The target is a DUF4248 domain-containing protein from Bacteroidales, possibly a single domain of it.

Target sequence: MKNSNCETMGDEAEELPVHPYSKSELARAYAPEIGDRSALNRLSRWMRRNEELYSALLQTGYRPTQQIFTCKQVGLIFEYLGRP

Starting nanobody, numbered sequentially along the chain: DVQLVESGGGLVQAGGSLRVSCAASGRTDDDLTVGWFRQAPGKEREFVAAIQWAIGRTYYADSVKGRFTISRDSAKNTVYLQMNSLKPEDTAVYYCAAVEQYFVRGIDLSDKYDYWGQGTQVTVSS

Here is the predicted structure of the unmutated complex.
């Protein structure tokens, strides 16, 4: 049985847990020094440029119009882009 | 296209320090990841360190942690590798590599990097 992405081993001492986040929340975590629109654009660009990540996100049912990343999607983002 | 030119290599005694530089030109945005790899004679190229330009986050191979520091100077479009407490086993040609992508998974894999410099020789004598 595959475990959910929300129950990752090794979450000790990590700043941001694997949980659902809105796109804006996660974008701000990666780029706290810029405005929300720019942060969202940067995260979107990072996701699309990483073909392995973006393919994996699409396989989870990710849609660009989605407002909230699921736990599984957040896990993938943290794996490929690193935690914020 | 990104062009990379390394400089600063040379001969140094064990325990000494040396800084190598990688001047990067031609990049189009801040999504640049820059890495240092090295190759000793008869060995495979191995990862040393990387920096992600946009946020300045750094990564190191275990063999160099605590001794080497990677940094960037945005005004000069240059990445530095400060190498302290050098050992003879650090002797190698050091290559600068880059890719216009932000990522962590695979940051130590040379095939993830699209652009490569010609290398600079670092020799550490006992």
């Amino acid at each position: 049985m595959k475990n959910s992405n929300c129950e990752t081993m090794g979450d000790e001492a990590e700043e941001l847990p694997v949980h659902p986040y809105s796109k804006s929340e996660l974008a701000r975590a990666y780029a706290p020094e810029i405005g929300d629109r720019s942060a969202l654009n940067r995260l979107s660009r990072w996701m699309r440029r990483n073909e392995e990540l973006y393919s994996a996100l699409l396989q989870t049912g990710y849609r660009p119009t989605q407002q909230i990343f699921t736990c599984k999607q957040v896990g993938l983002i943290f794996e490929y882009l690193g935690r914020p | 296209d990104v062009q990379l030119v390394e400089s600063g290599g040379g001969l140094v005694q064990a325990g000494g320090s040396l800084r190598v530089s990688c001047a990067a030109s031609g990049r189009t945005d801040d999504d640049l990841t820059v890495g240092w790899f090295r190759q000793a004679p008869g060995k495979e190229r191995e990862f040393v360190a990387a920096i992600q330009w946009a946020i300045g986050r750094t990564y190191y191979a275990d063999s160099v942690k605590g001794r080497f520091t990677i940094s960037r100077d945005s005004a000069k479009n240059t990445v530095y590798l400060q190498m302290n407490s050098l050992k003879p086993e650090d002797t190698a040609v050091y290559y600068c590599a880059a890719v216009e992508q932000y990522f962590v998974r695979g940051i130590d894999l040379s095939d993830k990097y699209d652009y490569w410099g010609q290398g600079t020789q670092v020799t550490v004598s006992s």

All structures and changes in binding here come from computation, not experiment.

The first mutant, R105Y in CDR3, is predicted to be harmless, and the starting design remains the reference. The binder's R105 forms a salt bridge with target E79 and packs against E79 and Y80. Tyrosine gives up the E79 contacts but keeps the Y80 packing and a backbone-to-backbone hydrogen bond with Y80, suggesting that the charge is dispensable here.

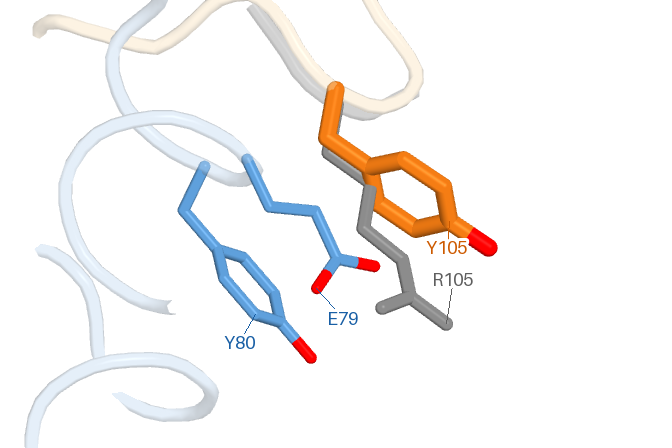
R105Y beside target E79 and Y80, with the old side chain gray, the new one orange and target residues blue. Throughout, dashed lines are the polar contacts of just the one model drawn; the text counts only contacts that most of the models share.

R105G is strongly disfavored by the calculation. Glycine has no side chain to lay against target Y80, and its placement is uncertain. Since tyrosine is tolerated, the position probably needs bulk or a less flexible backbone.

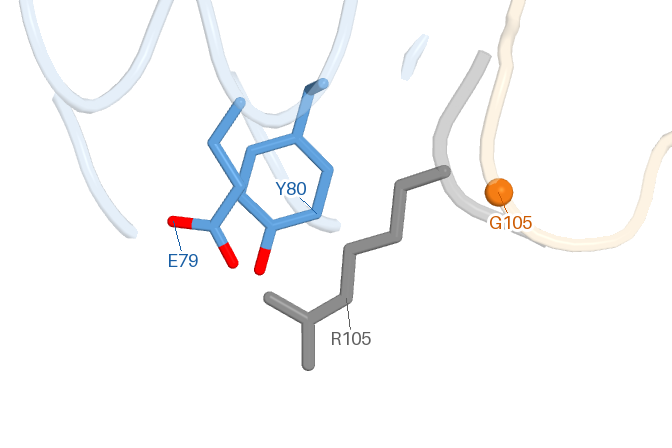
R105G with target E79 and Y80.

With D29W in CDR1 and Q101D in CDR3, predicted binding is much weaker. Both original residues engage target R49, D29 through a salt bridge and Q101 through packing and a hydrogen bond to its backbone. Neither replacement is placed reliably, and their effects cannot be separated.

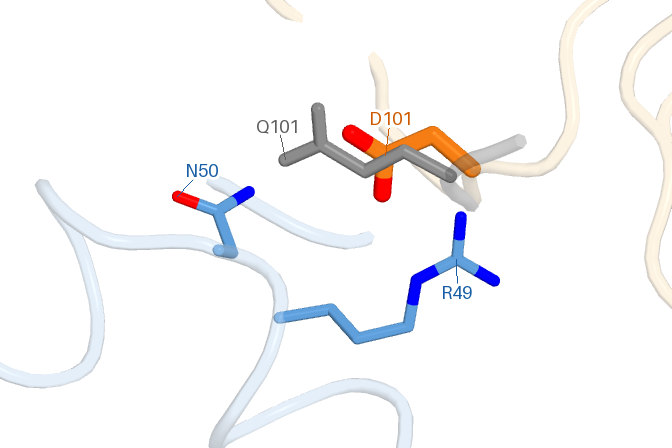
Q101D with target R49 and N50.

The modelled interface deteriorates with I55W in CDR2. Isoleucine only grazes target Y30, R42 and W46, whereas tryptophan packs on Y30 and P32 and hydrogen-bonds to the Y30 backbone. The binder's D29 meanwhile loses its salt bridge to R49, so the large ring may gain its contacts by shifting the nanobody.

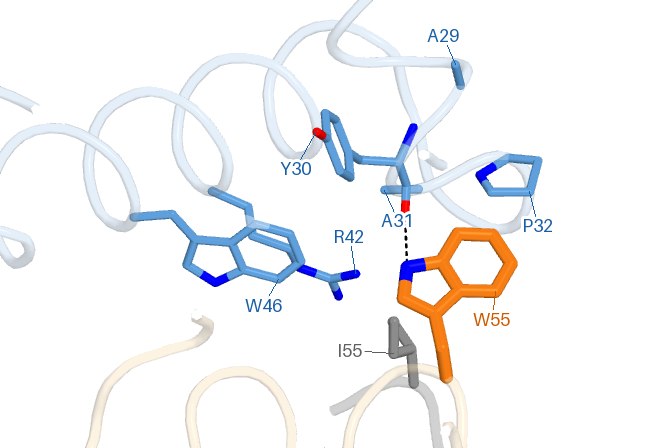
I55W among target Y30, P32, R42 and W46.

F103N in CDR3 is predicted to be harmful. Phenylalanine lies at the edge of contact with target N50, Y80 and L81, while asparagine packs on N50 and hydrogen-bonds to it. These gains do not explain the result, though the ring may help shape the loop.

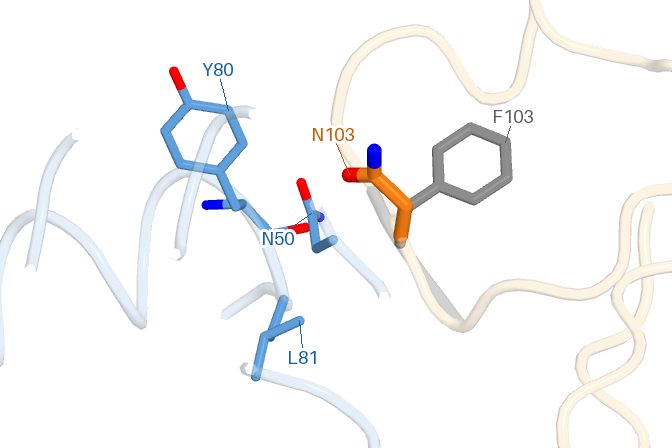
F103N near target N50, Y80 and L81.

For R57N in CDR2, predicted binding is weaker. Arginine hydrogen-bonds to the backbone of R83, near the end of the target chain. Asparagine hardly reaches that residue, so length appears to matter.

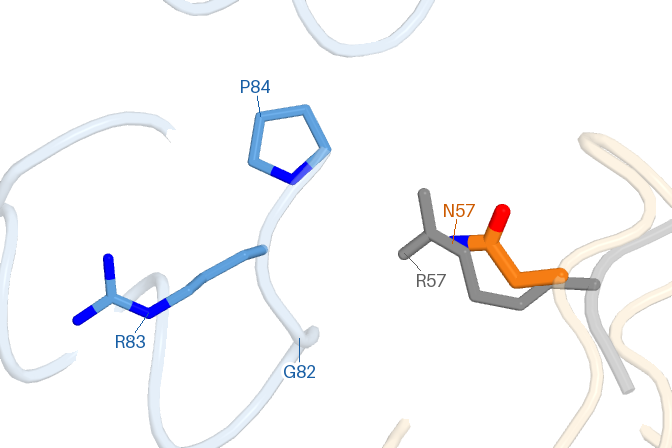
R57N with target G82, R83 and P84.

The calculation disfavors D31E in CDR1. The binder's D31 packs against and forms salt bridges with target R45 and R49, and also hydrogen-bonds to W46. Glutamate keeps the charge but finds no clear position, which suggests that an extra methylene spoils the fit to this basic patch.

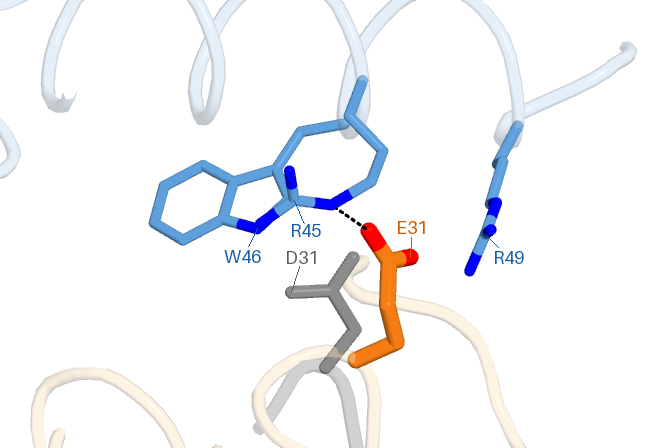
D31E with target R45, W46 and R49.

R57L also weakens predicted binding. Leucine's side chain cannot donate the hydrogen bond that arginine makes to the target's R83 backbone, and its location in the model is unresolved.

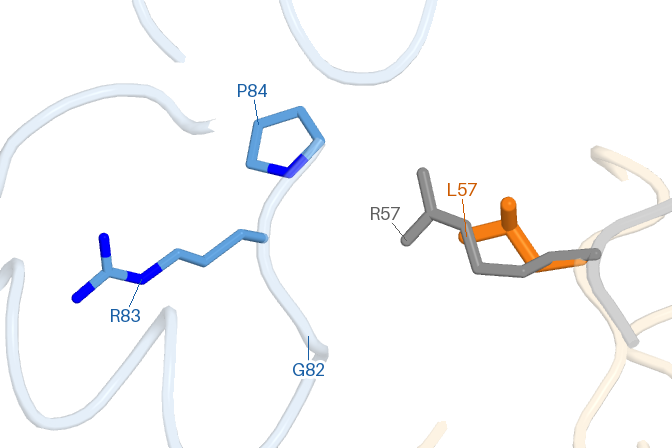
R57L with target G82, R83 and P84.

Pairing A54K in CDR2 with Y102W in CDR3 is predicted to be harmful. A54 just brushes target R42 and W46, and Y102 packs on W46 and L81. Neither larger residue is modelled with confidence. Crowding near W46 or repulsion between lysine and R42 is plausible, but neither mutation is isolated.

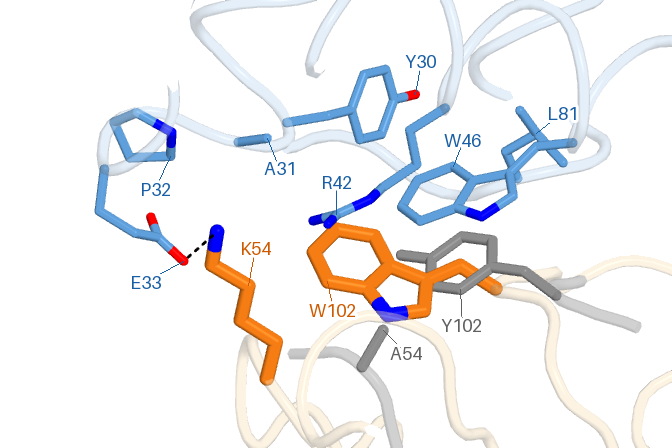
Y102W and A54K with target residues including Y30, R42, W46 and L81.

Under Y102F and F103I together, the modelled interface deteriorates. Both positions remain suited to nonpolar contact, yet their placement becomes doubtful, including the packing of binder residue 102 on target W46 and L81. The contacts do not show which mutation is responsible.

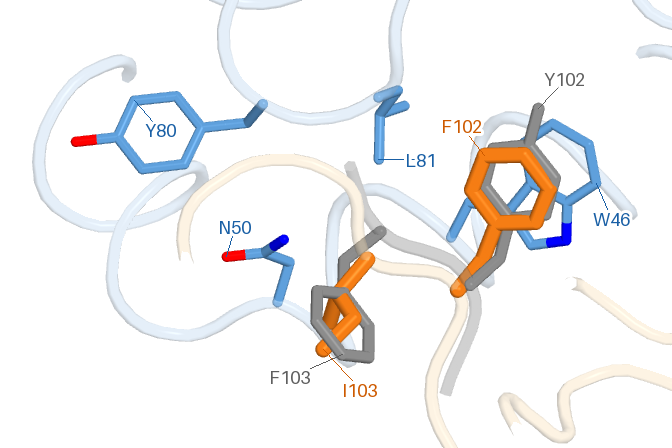
Y102F and F103I with target W46, N50, Y80 and L81.

V104A in CDR3 makes predicted binding stronger and becomes the reference. Alanine keeps valine's backbone hydrogen bond with target Y80 and its packing on L81, dropping the contact with G82. In CDR2, Q52 now hydrogen-bonds to the L81 backbone, R57 hydrogen-bonds to the P84 backbone, and A54 packs on W46. The smaller side chain may let that loop settle closer.

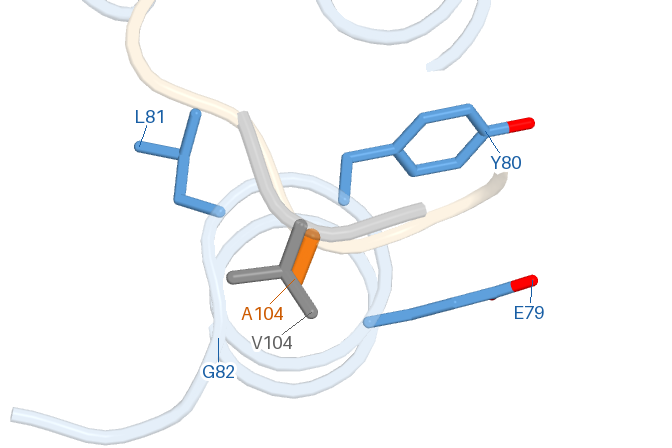
V104A with target E79, Y80, L81 and G82.

With Q101I and S110P, both in CDR3, the modelled interface improves, and both join V104A in the reference. Q101 by now only skims target R49 and N50, and isoleucine likewise skims R49. Position 110 has no lasting target contact before or after. Proline might stiffen the loop, but the contacts neither explain the gain nor assign it to one mutation.

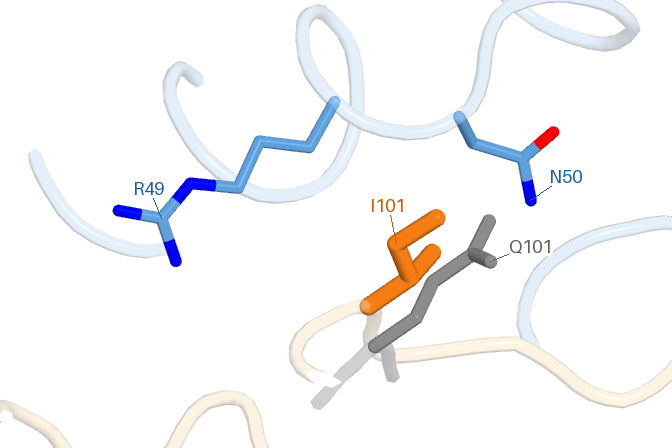
Q101I near target R49 and N50.

R57Y is predicted to be very harmful. The reference arginine packs on target R83 and hydrogen-bonds to the backbones of R83 and P84, whereas tyrosine merely packs on P84. The binder's Q52 bond to L81 and A54 packing on W46 also disappear. Arginine's long, hydrogen-bonding side chain seems to anchor CDR2 in a way that asparagine, leucine and tyrosine cannot.

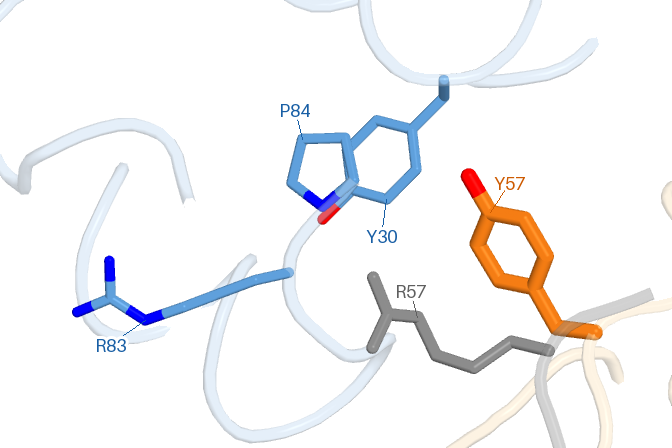
R57Y with target Y30, R83 and P84.

The double mutant Y102A and K112R, in CDR3, is disfavored by the calculation. Arginine preserves lysine's salt bridge to target E52. Alanine still packs on W46, but both it and the binder's A104 lose L81, while I55 gains packing on Y30 and W46. Alanine may be too small to span W46 and L81, although K112R could contribute.

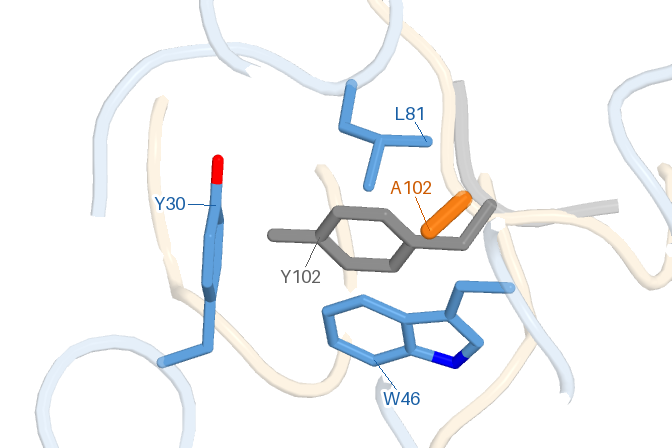
Y102A with target Y30, W46 and L81.

F103I alone gives weaker predicted binding. Like phenylalanine, isoleucine makes only glancing contact with target N50, Y80 and L81, and the binder's R105 even gains a backbone hydrogen bond with E79. The contacts offer no explanation, but as with asparagine, losing the ring may disturb the loop.

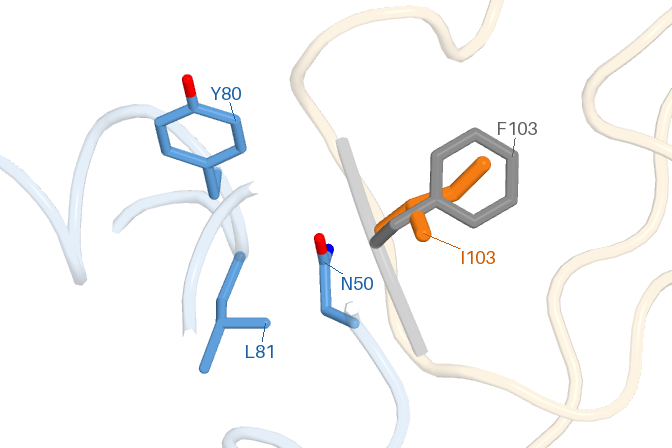
F103I near target N50, Y80 and L81.

D29S in CDR1 combined with E100Q in CDR3 is predicted to be helpful, and both are carried into the reference. Serine gives up the salt bridge to target R49 and has no steady contact. Position 100, previously just within reach of R49, now hydrogen-bonds to it through the binder's backbone. The pair shows that the D29 salt bridge is not essential in the model, without revealing which mutation brings the gain.

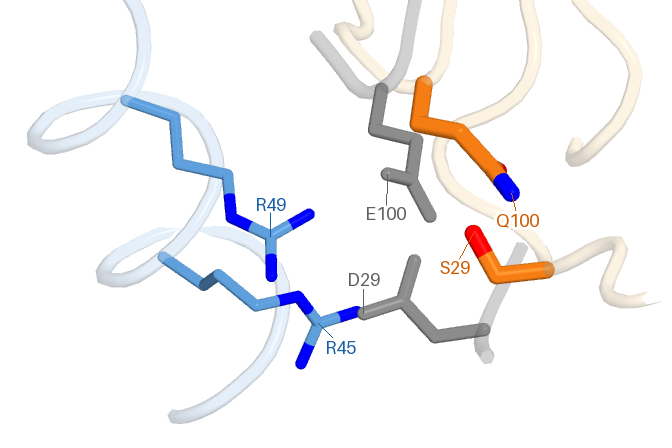
E100Q and D29S with target R45 and R49.

On Y102P, the modelled interface deteriorates. Proline retains packing on target W46 and L81, and the binder gains packing of I55 on W46 and of I101 on R49 and N50. However, D30 stops packing on R42, D31 on R45 and A104 on L81. Proline's constrained backbone may shift the nanobody at the expense of CDR1.

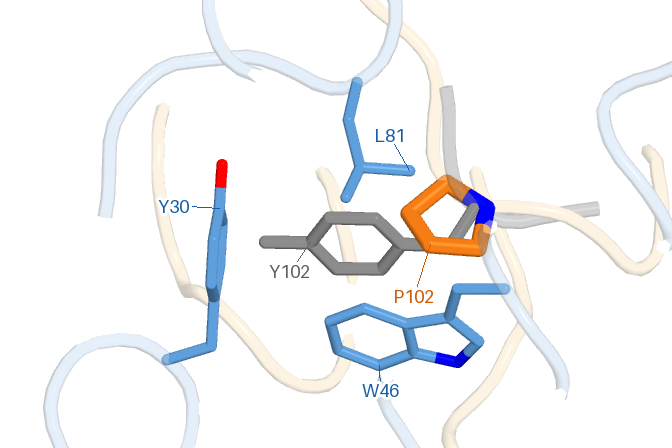
Y102P with target Y30, W46 and L81.

Predicted binding is far weaker with I55V and Y102T. Binder position 55 trades packing on target Y30 and P84 for W46, threonine keeps W46 but loses L81, and R57 loses a salt bridge that it makes to E15 in the reference. Either the shorter residue at 55 or the polar one at 102 could be responsible.

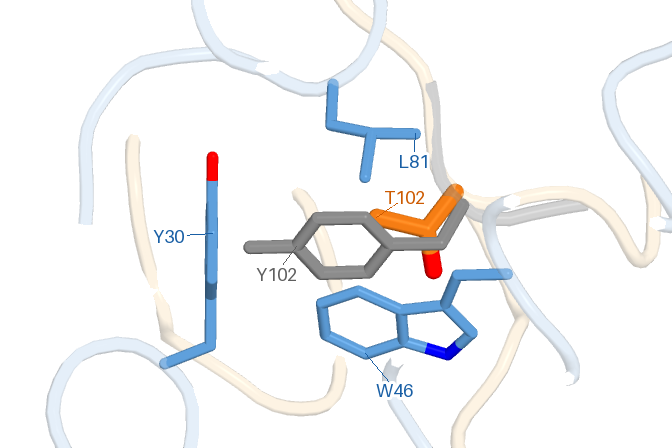
Y102T with target Y30, W46 and L81.

Y102V is favored by the calculation and becomes the reference. Valine keeps tyrosine's packing on target W46 and L81 and adds a hydrogen bond from its backbone to N50. The binder's I55 gains packing on W46 and I101 on N50, although A104 no longer packs on L81 and R105 loses its backbone bond with Y80. A compact hydrophobic side chain apparently spans W46 and L81 without proline's backbone constraint.

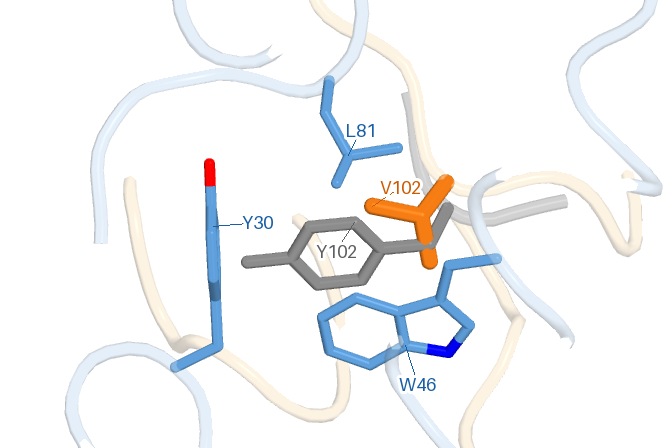
Y102V with target Y30, W46 and L81.

This mutant is the best overall, carrying D29S, E100Q, Q101I, Y102V, V104A and S110P. Its interface is modelled with confidence, and its predicted binding is much stronger than that of the starting design.

Final sequence: DVQLVESGGGLVQAGGSLRVSCAASGRTSDDLTVGWFRQAPGKEREFVAAIQWAIGRTYYADSVKGRFTISRDSAKNTVYLQMNSLKPEDTAVYYCAAVQIVFARGIDLPDKYDYWGQGTQVTVSS

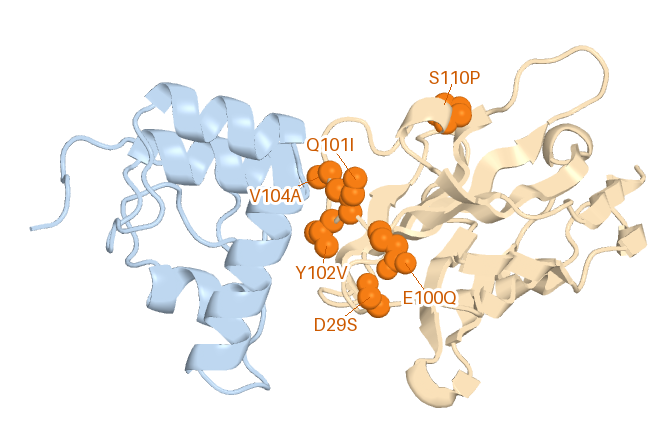
The final complex, with the target pale blue, the binder pale orange and the side chains that differ from the start as orange spheres.

The predictions favor a binder that covers target W46 and L81 with compact nonpolar side chains. V102 contacts both, A54 packs on W46, and I55 reaches Y30, W46 and P84. Beside them, I101 rests on N50, and a small A104 holds a backbone hydrogen bond with Y80.

Around this core, the modelled interface pairs opposite charges. Binder D30 meets target R42, D31 meets R45 and R49, and K112 meets E52. Arginine is preferred at 57, where it pairs with E15 and hydrogen-bonds to the R83 and P84 backbones. Position 105 appears to need a large side chain against Y80, with arginine and tyrosine comparable, and 103 is best left as phenylalanine despite its slight contact.

The calculations argue against glycine at 105, glutamate at 31, tryptophan at 55, proline at 102, and every replacement tried at 57 and 103. They also caution against judging a mutation by its own new contacts, since these can come with weaker predicted binding overall.